Minibinder design against a putative addiction module antidote protein from Gammaproteobacteria

Target sequence: MKTQQFDVSKYLDNDEMIAEYLKVAIEENDMSYFMLALGNVAKAKGMTQIAKDTGLGRESLYKAISGASQPKLDTVSKILNAIGLSLDIKQGSVSH

Starting binder sequence: QTVEEVLEEADEVLEEVEEEDEEGLDPEVRMLRRRLRALAIRLRVLKIILQHKQQMPGKPSRRRIEAIERLIELIEEAKERIKRRIRWLRQQ

Structure prediction before any mutation:
Amino acid sequence: MKTQQFDVSKYLDNDEMIAEYLKVAIEENDMSYFMLALGNVAKAKGMTQIAKDTGLGRESLYKAISGASQPKLDTVSKILNAIGLSLDIKQGSVSH
Amino acid sequence: QTVEEVLEEADEVLEEVEEEDEEGLDPEVRMLRRRLRALAIRLRVLKIILQHKQQMPGKPSRRRIEAIERLIELIEEAKERIKRRIRWLRQQ
Repeated sequence: MKTQQFDVSKYLDNDEMIAEYLKVAIEENDMSYFMLALGNVAKAKGMTQIAKDTGLGRESLYKAISGASQPKLDTVSKILNAIGLSLDIKQGSVSH
Repeated sequence: QTVEEVLEEADEVLEEVEEEDEEGLDPEVRMLRRRLRALAIRLRVLKIILQHKQQMPGKPSRRRIEAIERLIELIEEAKERIKRRIRWLRQQ
């Protein structure tokens, strides 16, 4: 019996889905998961094209999206910009 | 309910909203349909993330899974309220 791996990138078939997917992933407050999610988006968009558009070396891009590293904010911003997204600051919940 | 069934249900909502002509609709109905589409997309995303997290090595705690499931339930309820409002408006 074969176990089929769930491939998130197969369901990321339009920009609206991609944006919402990343938005929900970052709300988890788990940078490792967010980077993994970003990797799924890069896979859906094409890793070679993202590396070209960001100006990152291929190895640097793979390392950044592995979910095992803590990339620079600049690196995350470049990857988001390459897929047509940008970082935004919104007011969170503030309590005493 | 299987992951494929959940994703198929979300896709059906997206298809229904996209196939209807927005031109000529009551402005309130148009706004509600846009909100319904946004909720359907978020619902699909949450279900994809839930499935992914349940298969990952070092699976998240049961508490985290239940939080995602609860959010899914809230969104389903919001979708149904909007659907009822749209139906009411279109019958006038």

All structures and outcomes described here are computed predictions that no experiment has verified.

Candidate 1. The V45I, I48L variant should bind the target more tightly than the starting design. Both mutations lie in the binder's second helix and keep their partners: position 45 rests against target M17, E20, Y21 and V24, and position 48 against target F6, V8 and Y11. The new side chains may fit this largely hydrophobic surface more closely, though their effects cannot be separated. This becomes the working design.

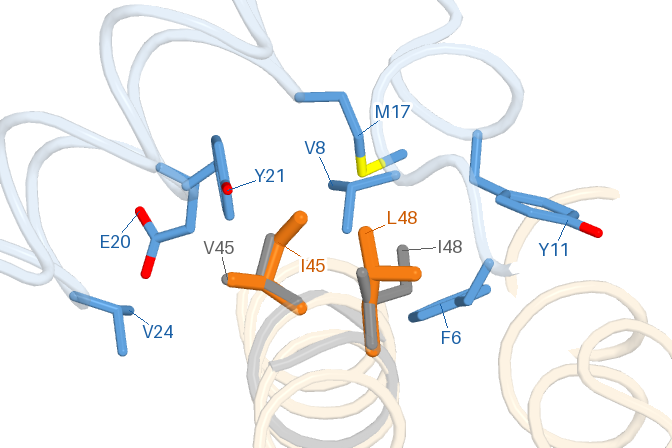
V45I and I48L beside target F6, V8, Y11, M17, E20, Y21 and V24, with old side chains gray, new ones orange and target residues blue. These views use one predicted model apiece and draw its polar contacts as dashes; some don't hold up in repeat predictions, and the text doesn't count them.

Candidate 2. One would expect the V3I, I49A variant to bind far more weakly than the working design. Position 3, in the first helix, still meets target F6 and Y11. In the second helix, I49 covers target Y21, V24 and Y33, whereas alanine only grazes Y33. That lost hydrophobic packing is the likelier cause, and neither mutation is kept.

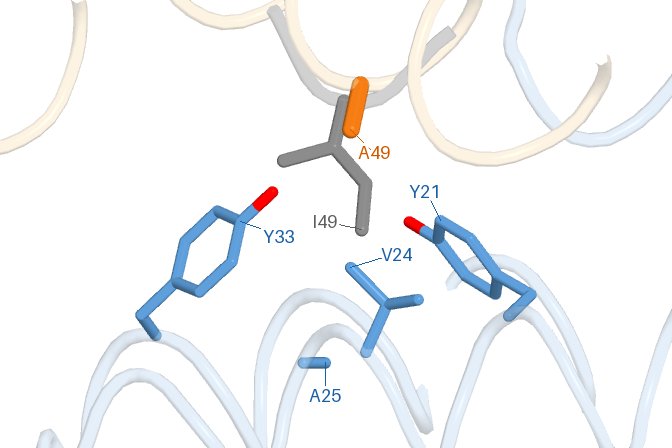
I49A with target Y21, V24, A25 and Y33.

Candidate 3. If you make I45V, Q55M and G58S, predicted binding goes down. Valine reaches the same target residues as I45 with less bulk, position 55 stays against target F6, and loop position 58 has no stable contact either way. Elsewhere, binder R44 loses its salt bridge to target D13, and binder M56 leaves target L36. No single mutation can be blamed, and the working design stands.

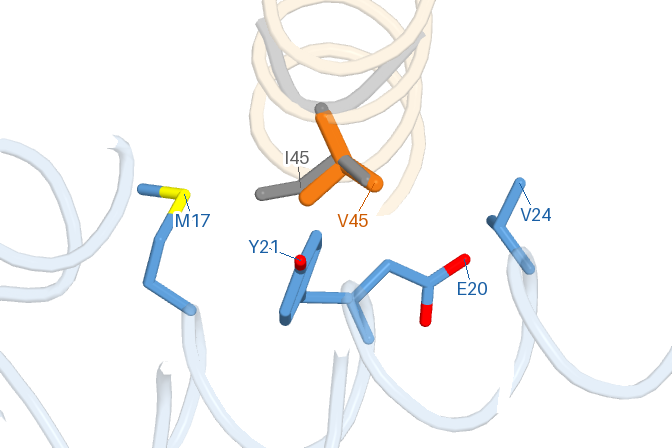
I45V with target M17, E20, Y21 and V24.

Candidate 4. With L14R, H52Q and I68Y, the binder is predicted to bind less readily. H52, late in the second helix, sits among target F6, V8, Y33 and L36 and hydrogen-bonds to Y33. Glutamine keeps that bond but loses the packing on Y33 and L36, which suggests the ring matters. Y68 in the third helix adds a hydrogen bond to target E28, while position 14 stays peripheral. None is retained.

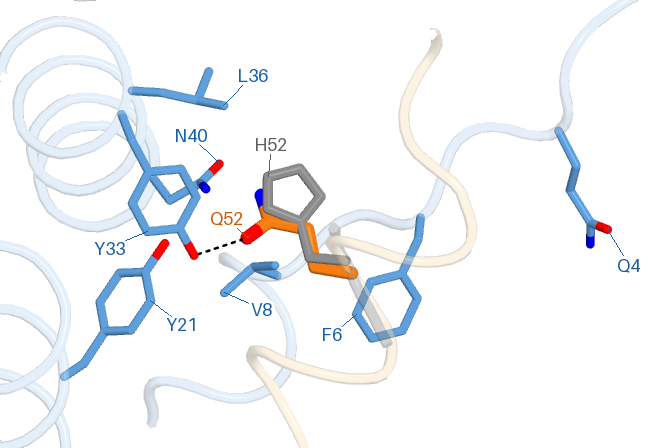
H52Q with target Q4, F6, V8, Y21, Y33, L36 and N40.

Candidate 5. Swapping in V3A, I45V and L48A is expected to leave a much weaker binder. All three side chains shrink. A3 no longer reaches target Y11, V45 loses target M17, and A48 gives up target V8 and Y11 while keeping F6. Together they probably leave too little hydrophobic surface buried, so the working design is unchanged.

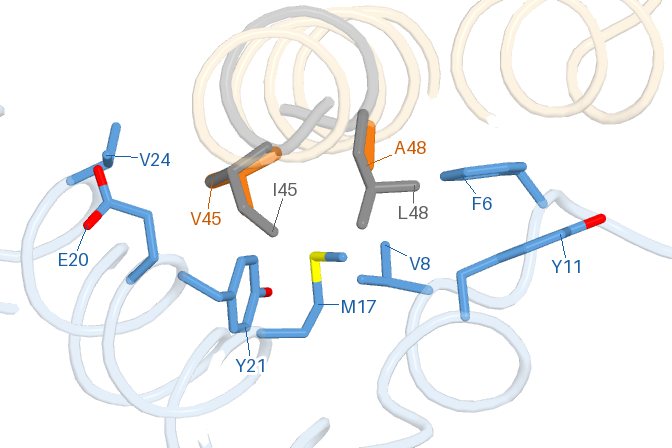
I45V and L48A with target F6, V8, Y11, M17, E20, Y21 and V24.

Candidate 6. The V3I, E15Q variant should bind about as well as the working design. Isoleucine meets target F6 and Y11 just as valine does, and position 15 in the first helix has no lasting target contact. Neither is carried forward from here, but the result points further toward I49A as the source of the loss in candidate 2.

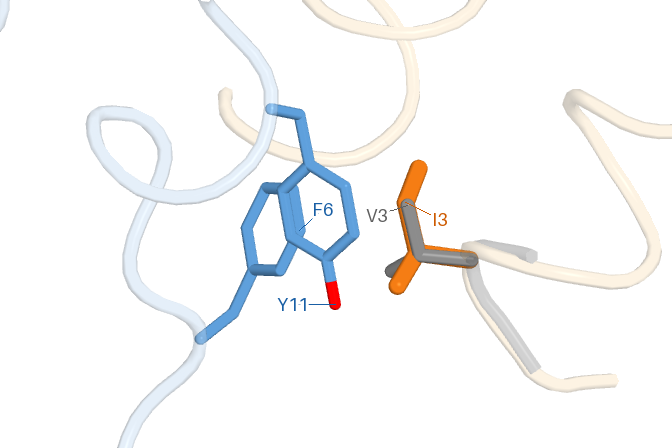
V3I with target F6 and Y11.

Candidate 7. One would expect the R44E, P57Q variant to bind much more weakly. R44, in the second helix, forms a salt bridge with target D13, hydrogen-bonds to the backbone of target Y11 and leans on target M17. Glutamate keeps only the M17 contact and brings a negative charge near D13. Since loop position 57 makes no consistent contact, the charge reversal is the probable cause. Both are dropped.

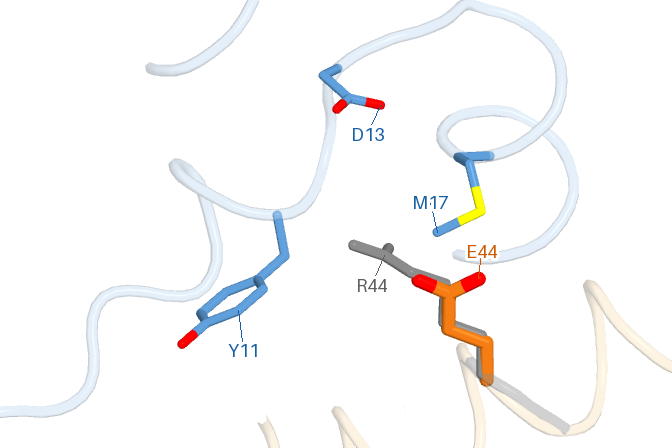
R44E with target Y11, D13 and M17.

Candidate 8. If you make V3L and K53R, modelled binding goes down. L3 keeps target F6 and Y11. At the far end of the second helix, R53 stays on target Y33 and adds salt bridges to target E28 and D30. However, binder R64 loses its own bridge to D30, and binder Q51 leaves target F6. The new bridges may partly replace existing contacts, but this does not clearly explain the decline. The pair is set aside.

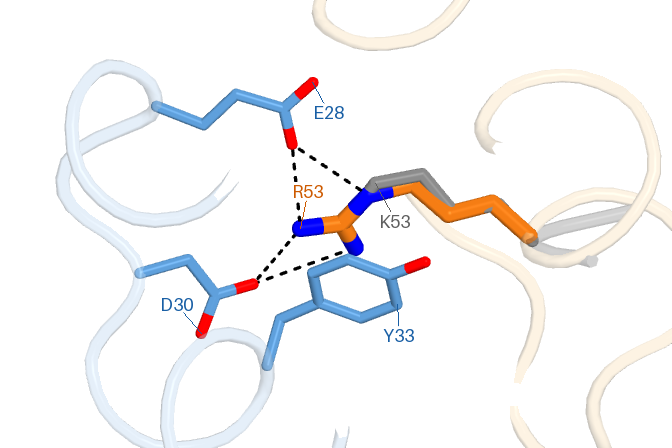
K53R with target E28, D30 and Y33.

Candidate 9. Given R42S and H52Q, the binder is predicted to bind far less readily. The complex has no reliable modelled arrangement, so the new contacts are unknown. Serine cannot supply the salt bridges that R42, in the second helix, makes to target E20 and E27, and glutamine lacks the ring of H52. The two losses may compound, and neither mutation is kept.

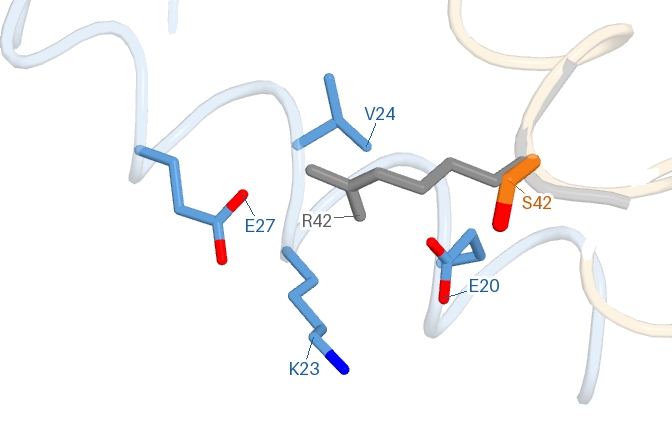
R42S with target E20, K23, V24 and E27, the variant overlaid on the working design's pose.

Candidate 10. Swapping in R42K and L46K should leave about an equally good binder. K42 stays against target E20 but lacks the salt bridges to E20 and E27, while position 46 only brushes target V24 before and after. Binder R64 shifts its bridge from target D30 to E28. The R42 bridges therefore seem dispensable here, at least with a long, positive replacement. The working design stays.

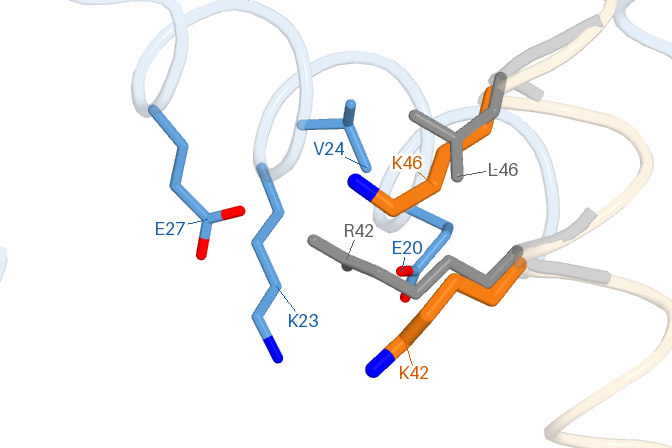
R42K and L46K with target E20, K23, V24 and E27.

Candidate 11. The L14E, I49R variant should bind far less tightly than the working design. Its placement on the target is uncertain. L14 only skims target M17, but I49 lies against target Y21, V24 and Y33, where a long, charged arginine is probably hard to accommodate. Like candidate 2, this suggests that position 49 needs a substantial hydrophobic side chain. Both mutations are discarded.

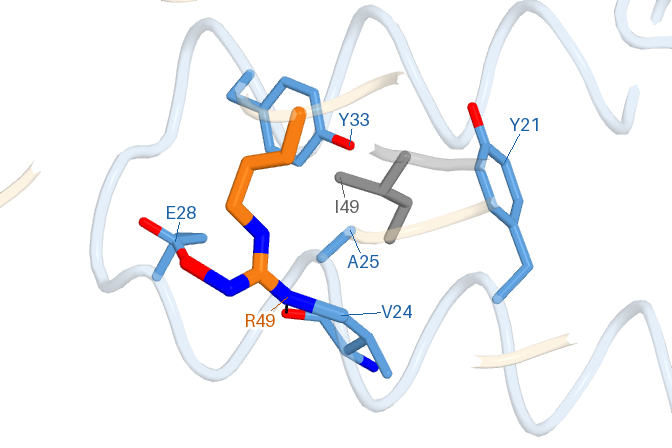
I49R with target Y21, V24, A25, E28 and Y33.

Candidate 12. One would expect the K53N, M56L variant to bind far more weakly. No dependable complex emerges. In the working design, K53 and the loop residue M56 both rest on target Y33, and M56 also reaches target L36. Asparagine is shorter and uncharged, and leucine is branched and less flexible, so either could disturb this end of the interface. Neither is adopted.

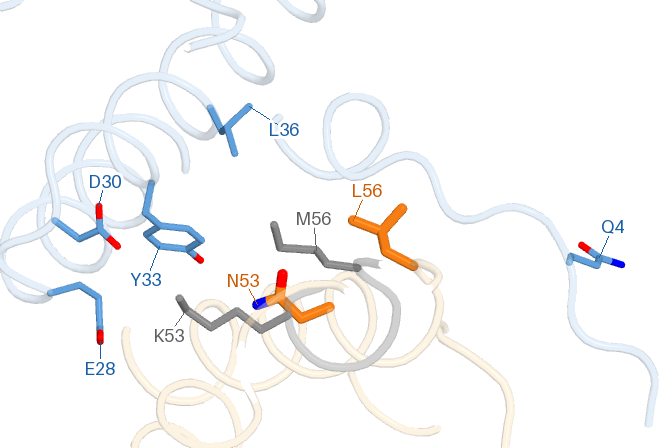
K53N and M56L with target Q4, E28, D30, Y33 and L36.

Candidate 13. If you make I45W, L48W and P57N, predicted binding falls sharply. The binder shifts on the target: W45 keeps target Y21 and V24 but loses M17 and E20, and W48 keeps only target F6. Binder V3 loses its contacts, and binder E4 its hydrogen bond to target Y11. With position 57 still making no regular contact, the tryptophans appear too bulky for the original fit. The working design remains.

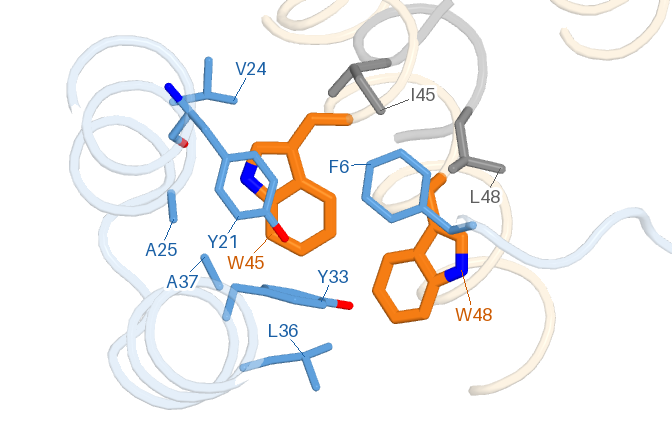
I45W and L48W with target F6, Y21, V24, A25, Y33, L36 and A37, the old binder overlaid on the new pose.

Candidate 14. Carrying I45V, K53R and Q55R, the binder is predicted to bind about as before. V45 loses target M17, and binder R44 loses its bridge to target D13. Meanwhile R53 bridges to target E28 and D30, and R55 stays on target F6. Gains and losses may cancel, so valine at 45 seems tolerable in this combination. The set is not carried forward.

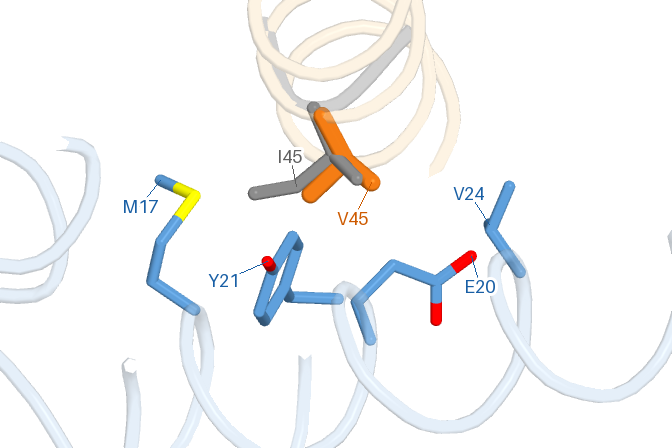
I45V with target M17, E20, Y21 and V24.

Candidate 15. Swapping in L7Y and H52K is expected to leave a far weaker binder. The model cannot place it with confidence. L7, in the first helix, normally touches target Y11, where tyrosine could be crowded. Lysine at 52 would bring a charge among target F6, V8, Y33 and L36 in place of a compact ring. Either could be responsible, and both are dropped.

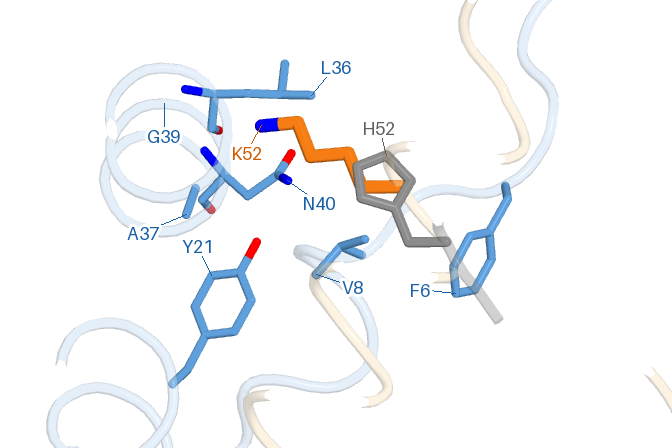
H52K with target F6, V8, Y21, L36, A37, G39 and N40, the variant overlaid on the working design's pose.

Candidate 16. The Q55V, M56K variant should bind much less tightly than the working design. V55 scarcely reaches target F6, which Q55 rests on, and K56 keeps target L36 but loses Y33. Binder H52 also loses both its packing and its hydrogen bond with target Y33. Weakening this cluster around Y33 plausibly accounts for the drop, and neither mutation is kept.

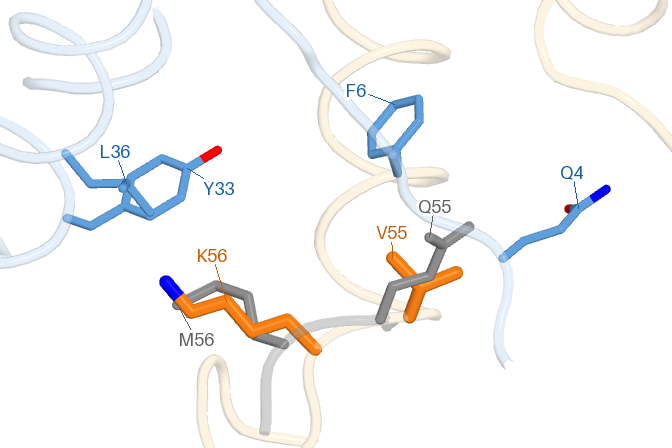
Q55V and M56K with target Q4, F6, Y33 and L36.

Candidate 17. One would expect the E15Q, Q51F, K53R variant to bind more tightly than the working design. F51, in the second helix, sets an aromatic ring against target F6 in place of a polar amide. R53 bridges to target E28 and D30, while Q15 remains without a stable contact. Binder L7 and Q55 lose their contacts with target Y11 and F6, respectively. E15Q and K53R bring no net gain in earlier combinations, which hints at Q51F, but no candidate isolates it. All three are kept.

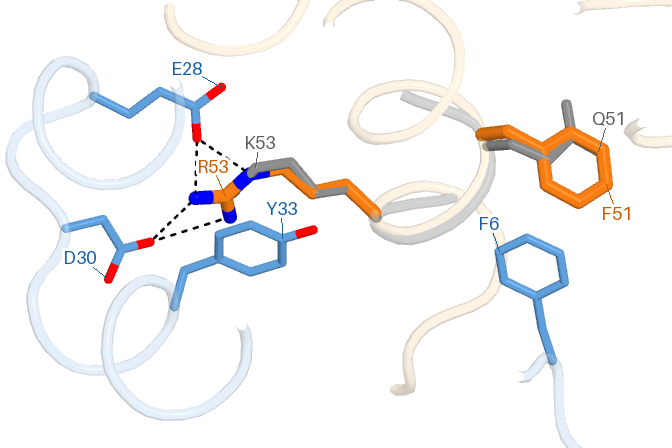
Q51F and K53R with target F6, E28, D30 and Y33.

Candidate 17 is the best design overall. It carries E15Q, V45I, I48L, Q51F and K53R, has a confidently modelled interface, and is predicted to bind more tightly than the starting design.

Final binder sequence: QTVEEVLEEADEVLQEVEEEDEEGLDPEVRMLRRRLRALAIRLRILKLILFHRQQMPGKPSRRRIEAIERLIELIEEAKERIKRRIRWLRQQ

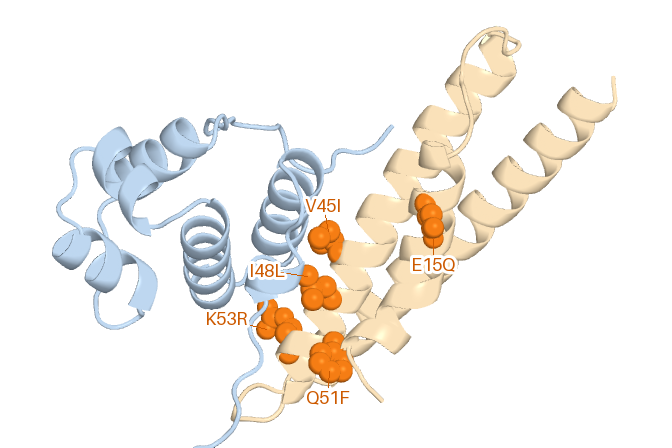
The final complex, with the target pale blue, the binder pale orange and side chains that differ from the start as orange spheres.

For this target, the predictions favor a second helix that presents medium-sized hydrophobic side chains: I45 against target M17, Y21 and V24, L48 against F6, V8 and Y11, and I49 against Y21, V24 and Y33. They also favor keeping H52 and M56 around target Y33 and L36, and are compatible with an aromatic ring at 51 beside target F6.

Around this core, positive side chains suit the target's acidic residues. The best evidence is for R44 near target D13. Position 42 accepts arginine or lysine, and R53 reaches target E28 and D30, although extra salt bridges do not guarantee better predicted binding.

The changes to avoid, judged from combined mutations, are alanine at 48 or 49, tryptophans at 45 and 48, a negative charge at 44, arginine at 49, glutamine or lysine at 52, and replacements for M56 that risk the contacts with target Y33.